Side-chain changes in a nanobody against Legumin type B-like

The target was Legumin type B-like from Pentapetalae, possibly a single domain of it: METDLSPKLAKKVYGGDGGAYYAWCPEELPMLRQGNIGAAKLALEKNGFALPRYSDSAKVAYVLQGSGVAGVVLPEKEEKVVAIKKGDAIALPFGVVTWWYNKEDTELVVLFLGDTKTGHKAGSFTDFYLTGSNGIWRCARY

The starting nanobody, numbered sequentially along its chain, was: EVQLVESGGGVVQPGGSLRLSCVASRITYDLDLMAWYRQTPGNQRDWLATIAIGGRTAYADSVKGRFTVSRDNAKNTVYLQMNSLRPEDTALYYCRDMERGYWGQGTLVTVSS

All structures and binding outcomes described here were predicted by a computer model, and none was measured.

1. We began with L33N, in the binder's CDR1. The starting design, our first parent sequence, had no dependable pose on the target, so we could not say what the leucine touched. The mutant ranked lower. It was also placed without confidence, leaving no contacts to explain the cost of trading a hydrophobic side chain for a small amide.

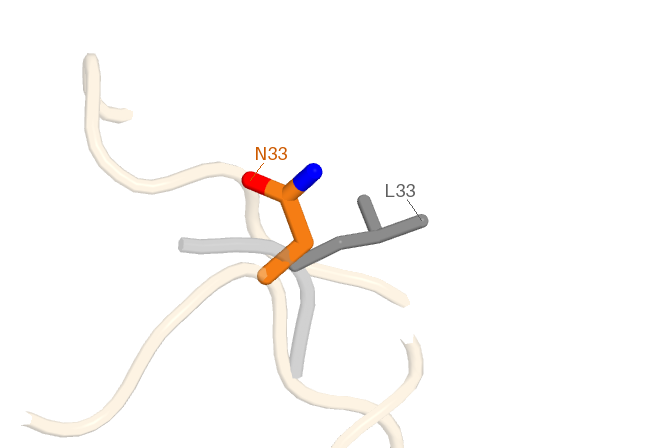
L33N, with the old binder laid onto the new pose, the old side chain gray and the new one orange; target residues, blue in the close-ups, are too distant to be drawn here. Dashes in these pictures mark polar contacts in a single prediction; some don't hold up in repeat predictions, and the text doesn't count them.

2. At the same position came L33Q, which replaced that leucine, its partners unknown, with a longer amide. This mutant also ranked below the parent sequence, and its pose was unresolved. Polarity may have been unwelcome here, though we had no structural evidence for that.

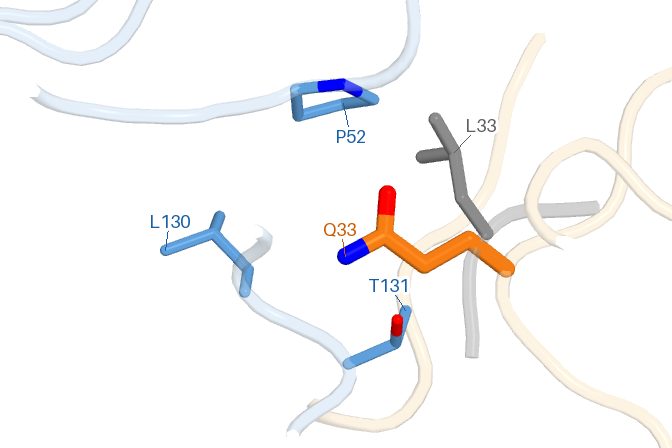
L33Q, with the old binder laid onto the new pose, near target P52, L130 and T131.

3. L33A kept the position nonpolar but cut the leucine, which still had no assignable contacts, down to a methyl group. The ranking went down, and no reliable pose appeared. Taken with the two amides, this suggested that leucine supplied hydrophobic bulk that mattered.

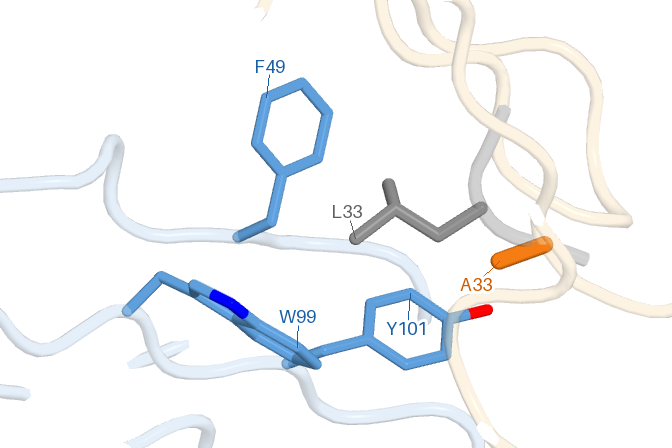
L33A, shown with target F49, W99 and Y101.

4. Next came two changes together, R56P in CDR2 and R96N in CDR3. Neither arginine had known partners on the target. The double mutant ranked lower and could not be placed with any certainty. It had shed two positive charges and gained a proline that would restrict the backbone, and we could not separate those effects.

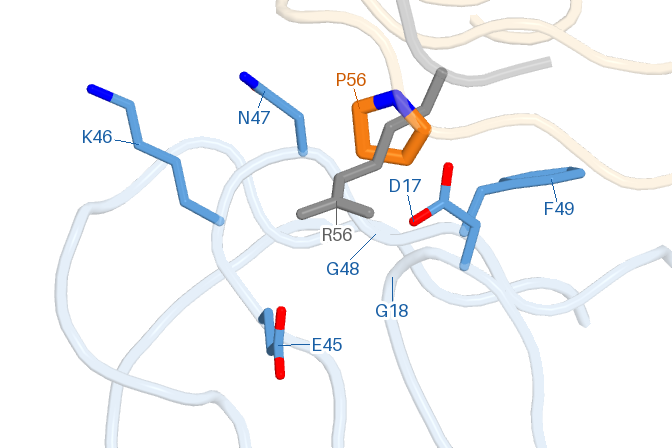
R56P, shown with target D17, G18, E45, K46 and N47.

5. In CDR3, M98V exchanged a long, flexible methionine, whose contacts were unknown, for a short, branched valine. The parent sequence ranked higher than this mutant, which again lacked a trustworthy pose. Both side chains are hydrophobic, so reach or shape may have made the difference.

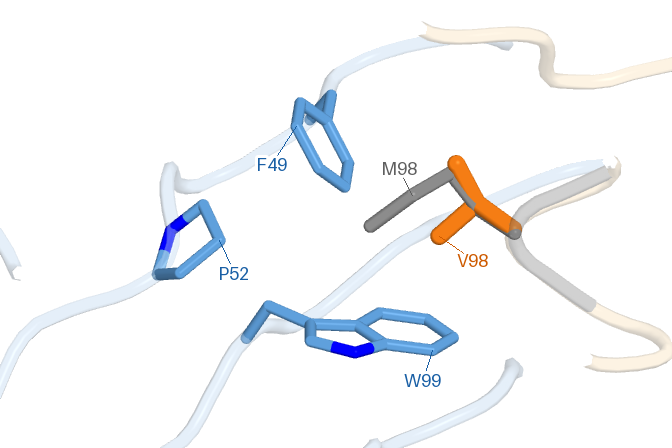
M98V, shown with target F49, P52 and W99.

6. T50H and T57L put an imidazole ring and a larger aliphatic group into CDR2, replacing two threonines with no established contacts. Together they ranked lower. The binder's position remained uncertain, and nothing told us which change was responsible.

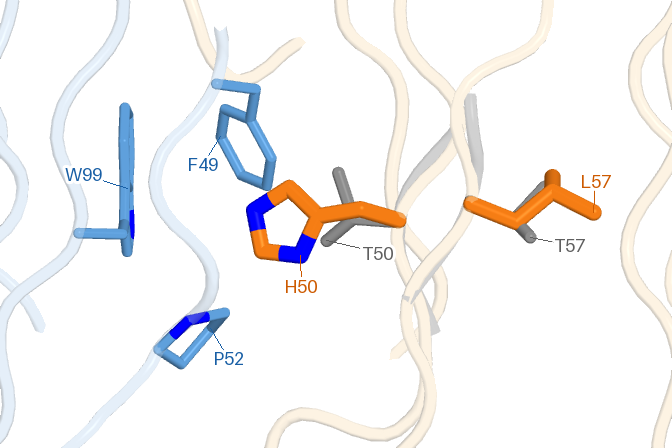
T50H and T57L, with the old binder laid onto the new pose, near target F49, P52 and W99.

7. G54A added a methyl group to a CDR2 glycine that we could not yet locate against the target. A lower ranking followed, with no clear pose. Glycine allows backbone angles that are strained for alanine, so the loop may have needed that freedom.

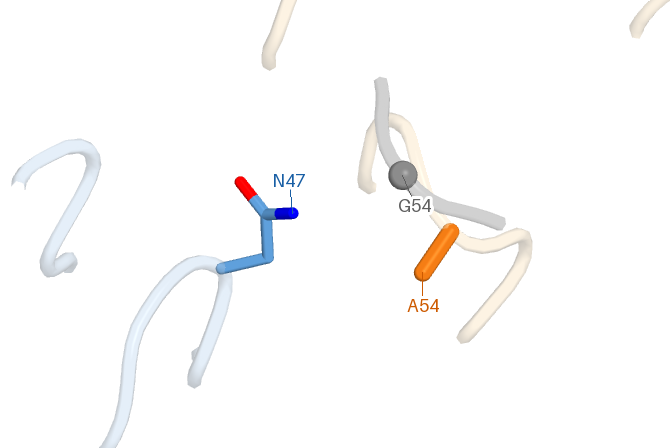
G54A, shown with target N47.

8. We then returned to position 56 for a single change, R56S, which swapped the long, charged arginine, its partners still undefined, for a small hydroxyl side chain. The mutant came in lower than the parent sequence. It gave no dependable contacts, so lost length and lost charge were equally plausible reasons.

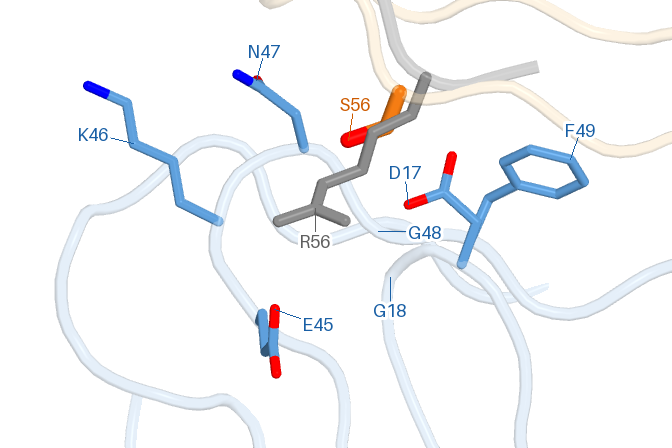
R56S, shown with target D17, G18, E45, K46 and N47.

9. R56Q replaced the same unplaced arginine with a neutral side chain that keeps some of its length and can still donate hydrogen bonds. This one ranked lower too, and the pose stayed in doubt. Apparently a fairly long polar group was not enough.

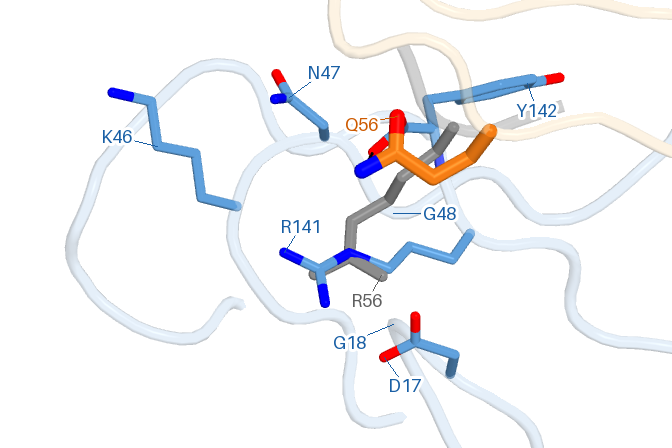
R56Q, shown with target D17, G18, K46, N47 and R141.

10. With R56K, the arginine, still without known contacts, gave way to another positively charged residue. The ranking fell, and the model again settled on no convincing pose. That pointed tentatively to arginine's guanidinium group, beyond charge alone. The starting design remained the parent sequence.

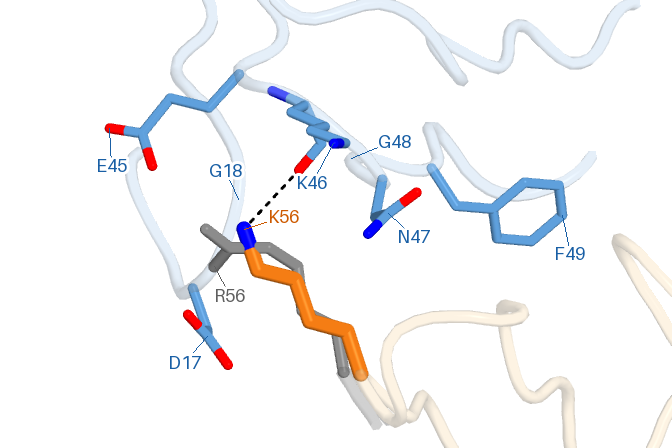
R56K, shown with target D17, G18, E45, K46 and N47.

11. E99V, in CDR3, replaced a negatively charged glutamate of unknown contacts with a compact hydrophobic residue. The mutant ranked higher and became the new parent sequence. Now we had a pose to read, and in it the binder's V99 rested against Y101, on one of the target's strands. An aromatic ring probably made a better neighbor for valine than for a carboxylate, which is costly to pull out of water.

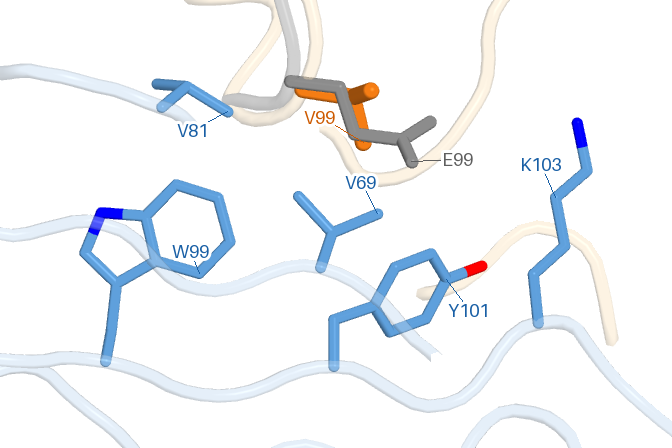
E99V, shown with target V69, V81, W99, Y101 and K103.

12. R56K was then made on this new background. Here the arginine formed salt bridges with target D17 and E45, lay against D17, G18 and N47, and hydrogen-bonded to the backbone of target K46. The mutant ranked far lower. With lysine, the binder could no longer be placed reliably. A broad guanidinium group can engage several acceptors at once, and lysine's single amino group probably could not hold these target loops in the same way. That reading also fitted the serine and glutamine results.

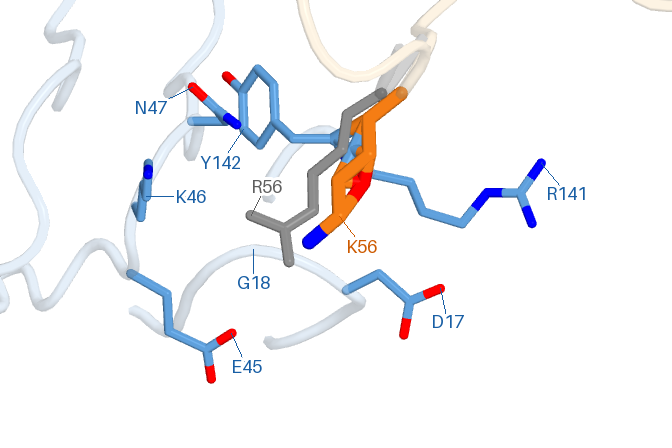
R56K, shown with target D17, G18, E45, K46, N47 and R141.

13. Back in CDR3, M98Y introduced an aromatic ring where the methionine had leaned on target W99. This ranked above the parent sequence and was carried forward alongside E99V. The tyrosine kept the contact with target W99 and also reached target P52. Elsewhere, binder D32 met target Y101, and binder T50 came against target L51 as binder A58 left it. A broad ring likely covered the tryptophan and proline better than methionine did, which would also explain why the smaller valine had fared poorly.

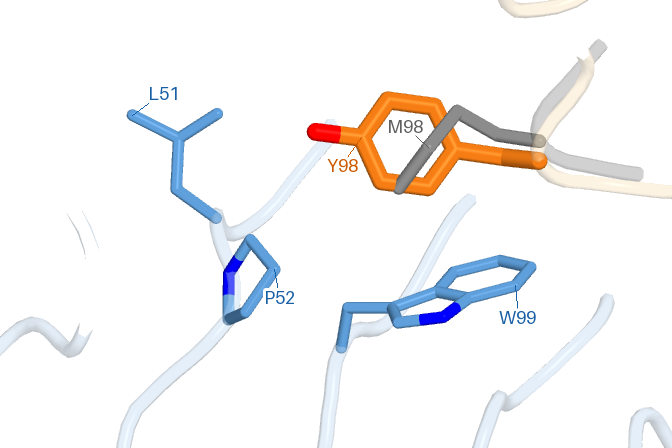
M98Y, shown with target L51, P52 and W99.

14. L33V shortened the CDR1 leucine by one carbon. In the parent sequence, that leucine sat against two aromatic residues of the target, F49 and Y101. The ranking dropped sharply, and the pose became unreliable. Valine is hydrophobic, but it branches close to the backbone and probably could not reach both rings. The earlier results fitted this picture, since alanine is shorter still and the amides are polar.

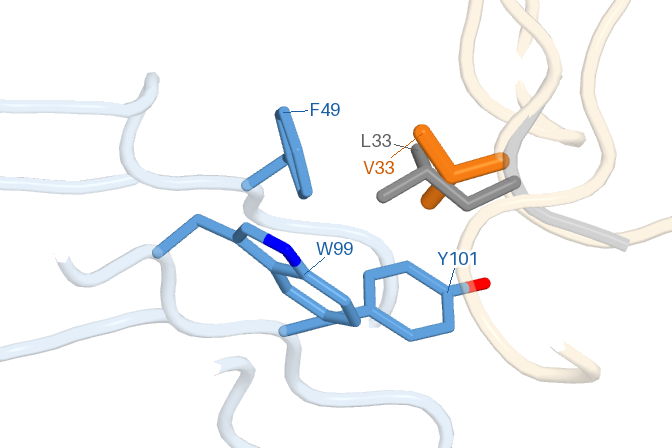
L33V, shown with target F49, W99 and Y101.

15. A52S and I53G changed neighboring residues in CDR2. The alanine had contacted target N47 and F49, while the isoleucine only grazed target N47 and Y101. The pair ranked higher, giving us a new parent sequence with both changes added. Binder S52 kept alanine's contacts, added target Y101 and hydrogen-bonded to the backbone of target N47. Binder G53 made a backbone hydrogen bond to target Y101, binder G54 made one to target N47, and binder L33 now reached target W99. Adding a hydroxyl and removing a bulky side chain may have let the loop settle closer, but neither change was tested alone.

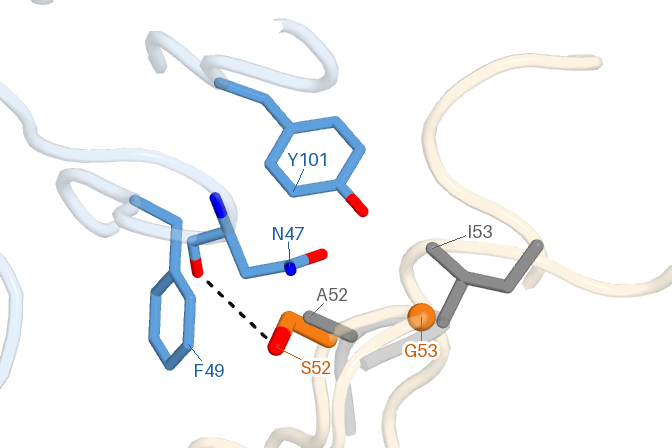
A52S and I53G, shown with target N47, F49 and Y101.

16. L33M offered a longer, unbranched hydrophobic side chain in place of a leucine that by now touched target F49, W99 and Y101. This mutant ranked far below the parent sequence. Methionine held on to target F49 and Y101 but lost W99. That loss alone may not account for so large a drop. With every substitute at this position having ranked lower, the likeliest reading was that these rings favored leucine's particular shape as well as its hydrophobicity.

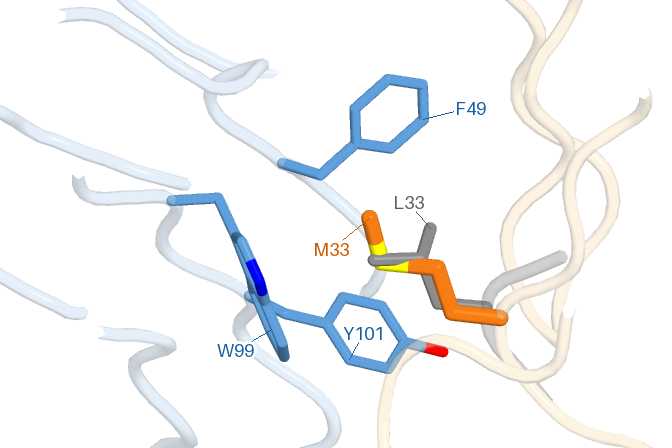
L33M, shown with target F49, W99 and Y101.

17. D32Q in CDR1 was combined with R56D in CDR2. The aspartate had touched target Y101 and K103, with a hydrogen bond to the first and a salt bridge to the second. The arginine had bridged to target D17 and E45, contacted G18 and N47, and bonded to the K46 backbone. The result was a much lower ranking, and no credible pose remained. Neutral glutamine could not form a salt bridge, and an aspartate at position 56 would be expected to repel the two target acids. Either change, or both, could have contributed.

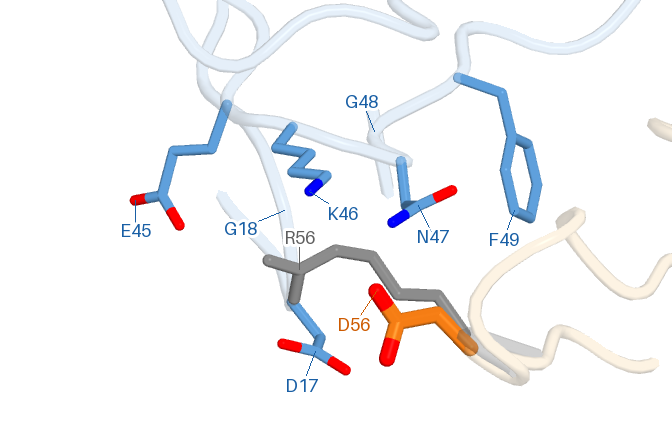
R56D, with the mutant laid onto the earlier design's pose, near target D17, G18, E45, K46 and N47.

The best design overall was mutant 15, carrying A52S, I53G, M98Y and E99V. It ranked far higher than the starting design, although its predicted interface was only moderately confident.

Its sequence was: EVQLVESGGGVVQPGGSLRLSCVASRITYDLDLMAWYRQTPGNQRDWLATISGGGRTAYADSVKGRFTVSRDNAKNTVYLQMNSLRPEDTALYYCRDYVRGYWGQGTLVTVSS

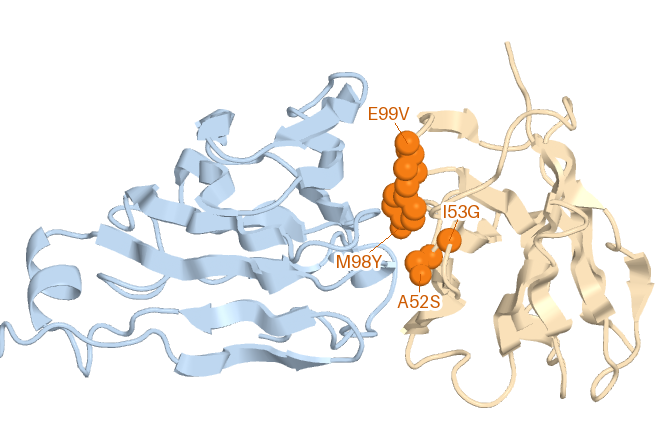
The whole final complex, with the target pale blue, the binder pale orange and the side chains that differ from the start as orange spheres.

So what did this target want from a binder? The predictions favored nonpolar cover for its aromatic strand residues F49, W99 and Y101. Binder L33 touched all three, and shorter, polar or unbranched replacements ranked lower. Binder position 98 did best with a large aromatic side chain against target P52 and W99, and binder position 99 preferred valine to glutamate beside target Y101. Binder T50, A58 and framework W47 extended the cover across target F49 and L51, though none was changed on its own.

Around that patch, the predictions favored a small-residue CDR2, with binder S52, G53 and G54 hydrogen-bonding to target N47 and Y101, and specific charge pairs. The best supported was binder R56, spanning target D17 and E45, where even lysine was a poor substitute. Binder D32 paired with target K103 and binder R96 with target E79, but those two were changed only in double mutants, so their individual value remained uncertain.

For predicted binding, then, the things to avoid were replacing binder L33 or R56, shrinking the side chain at binder position 98, leaving an acid at binder position 99, and adding even a methyl group to binder G54.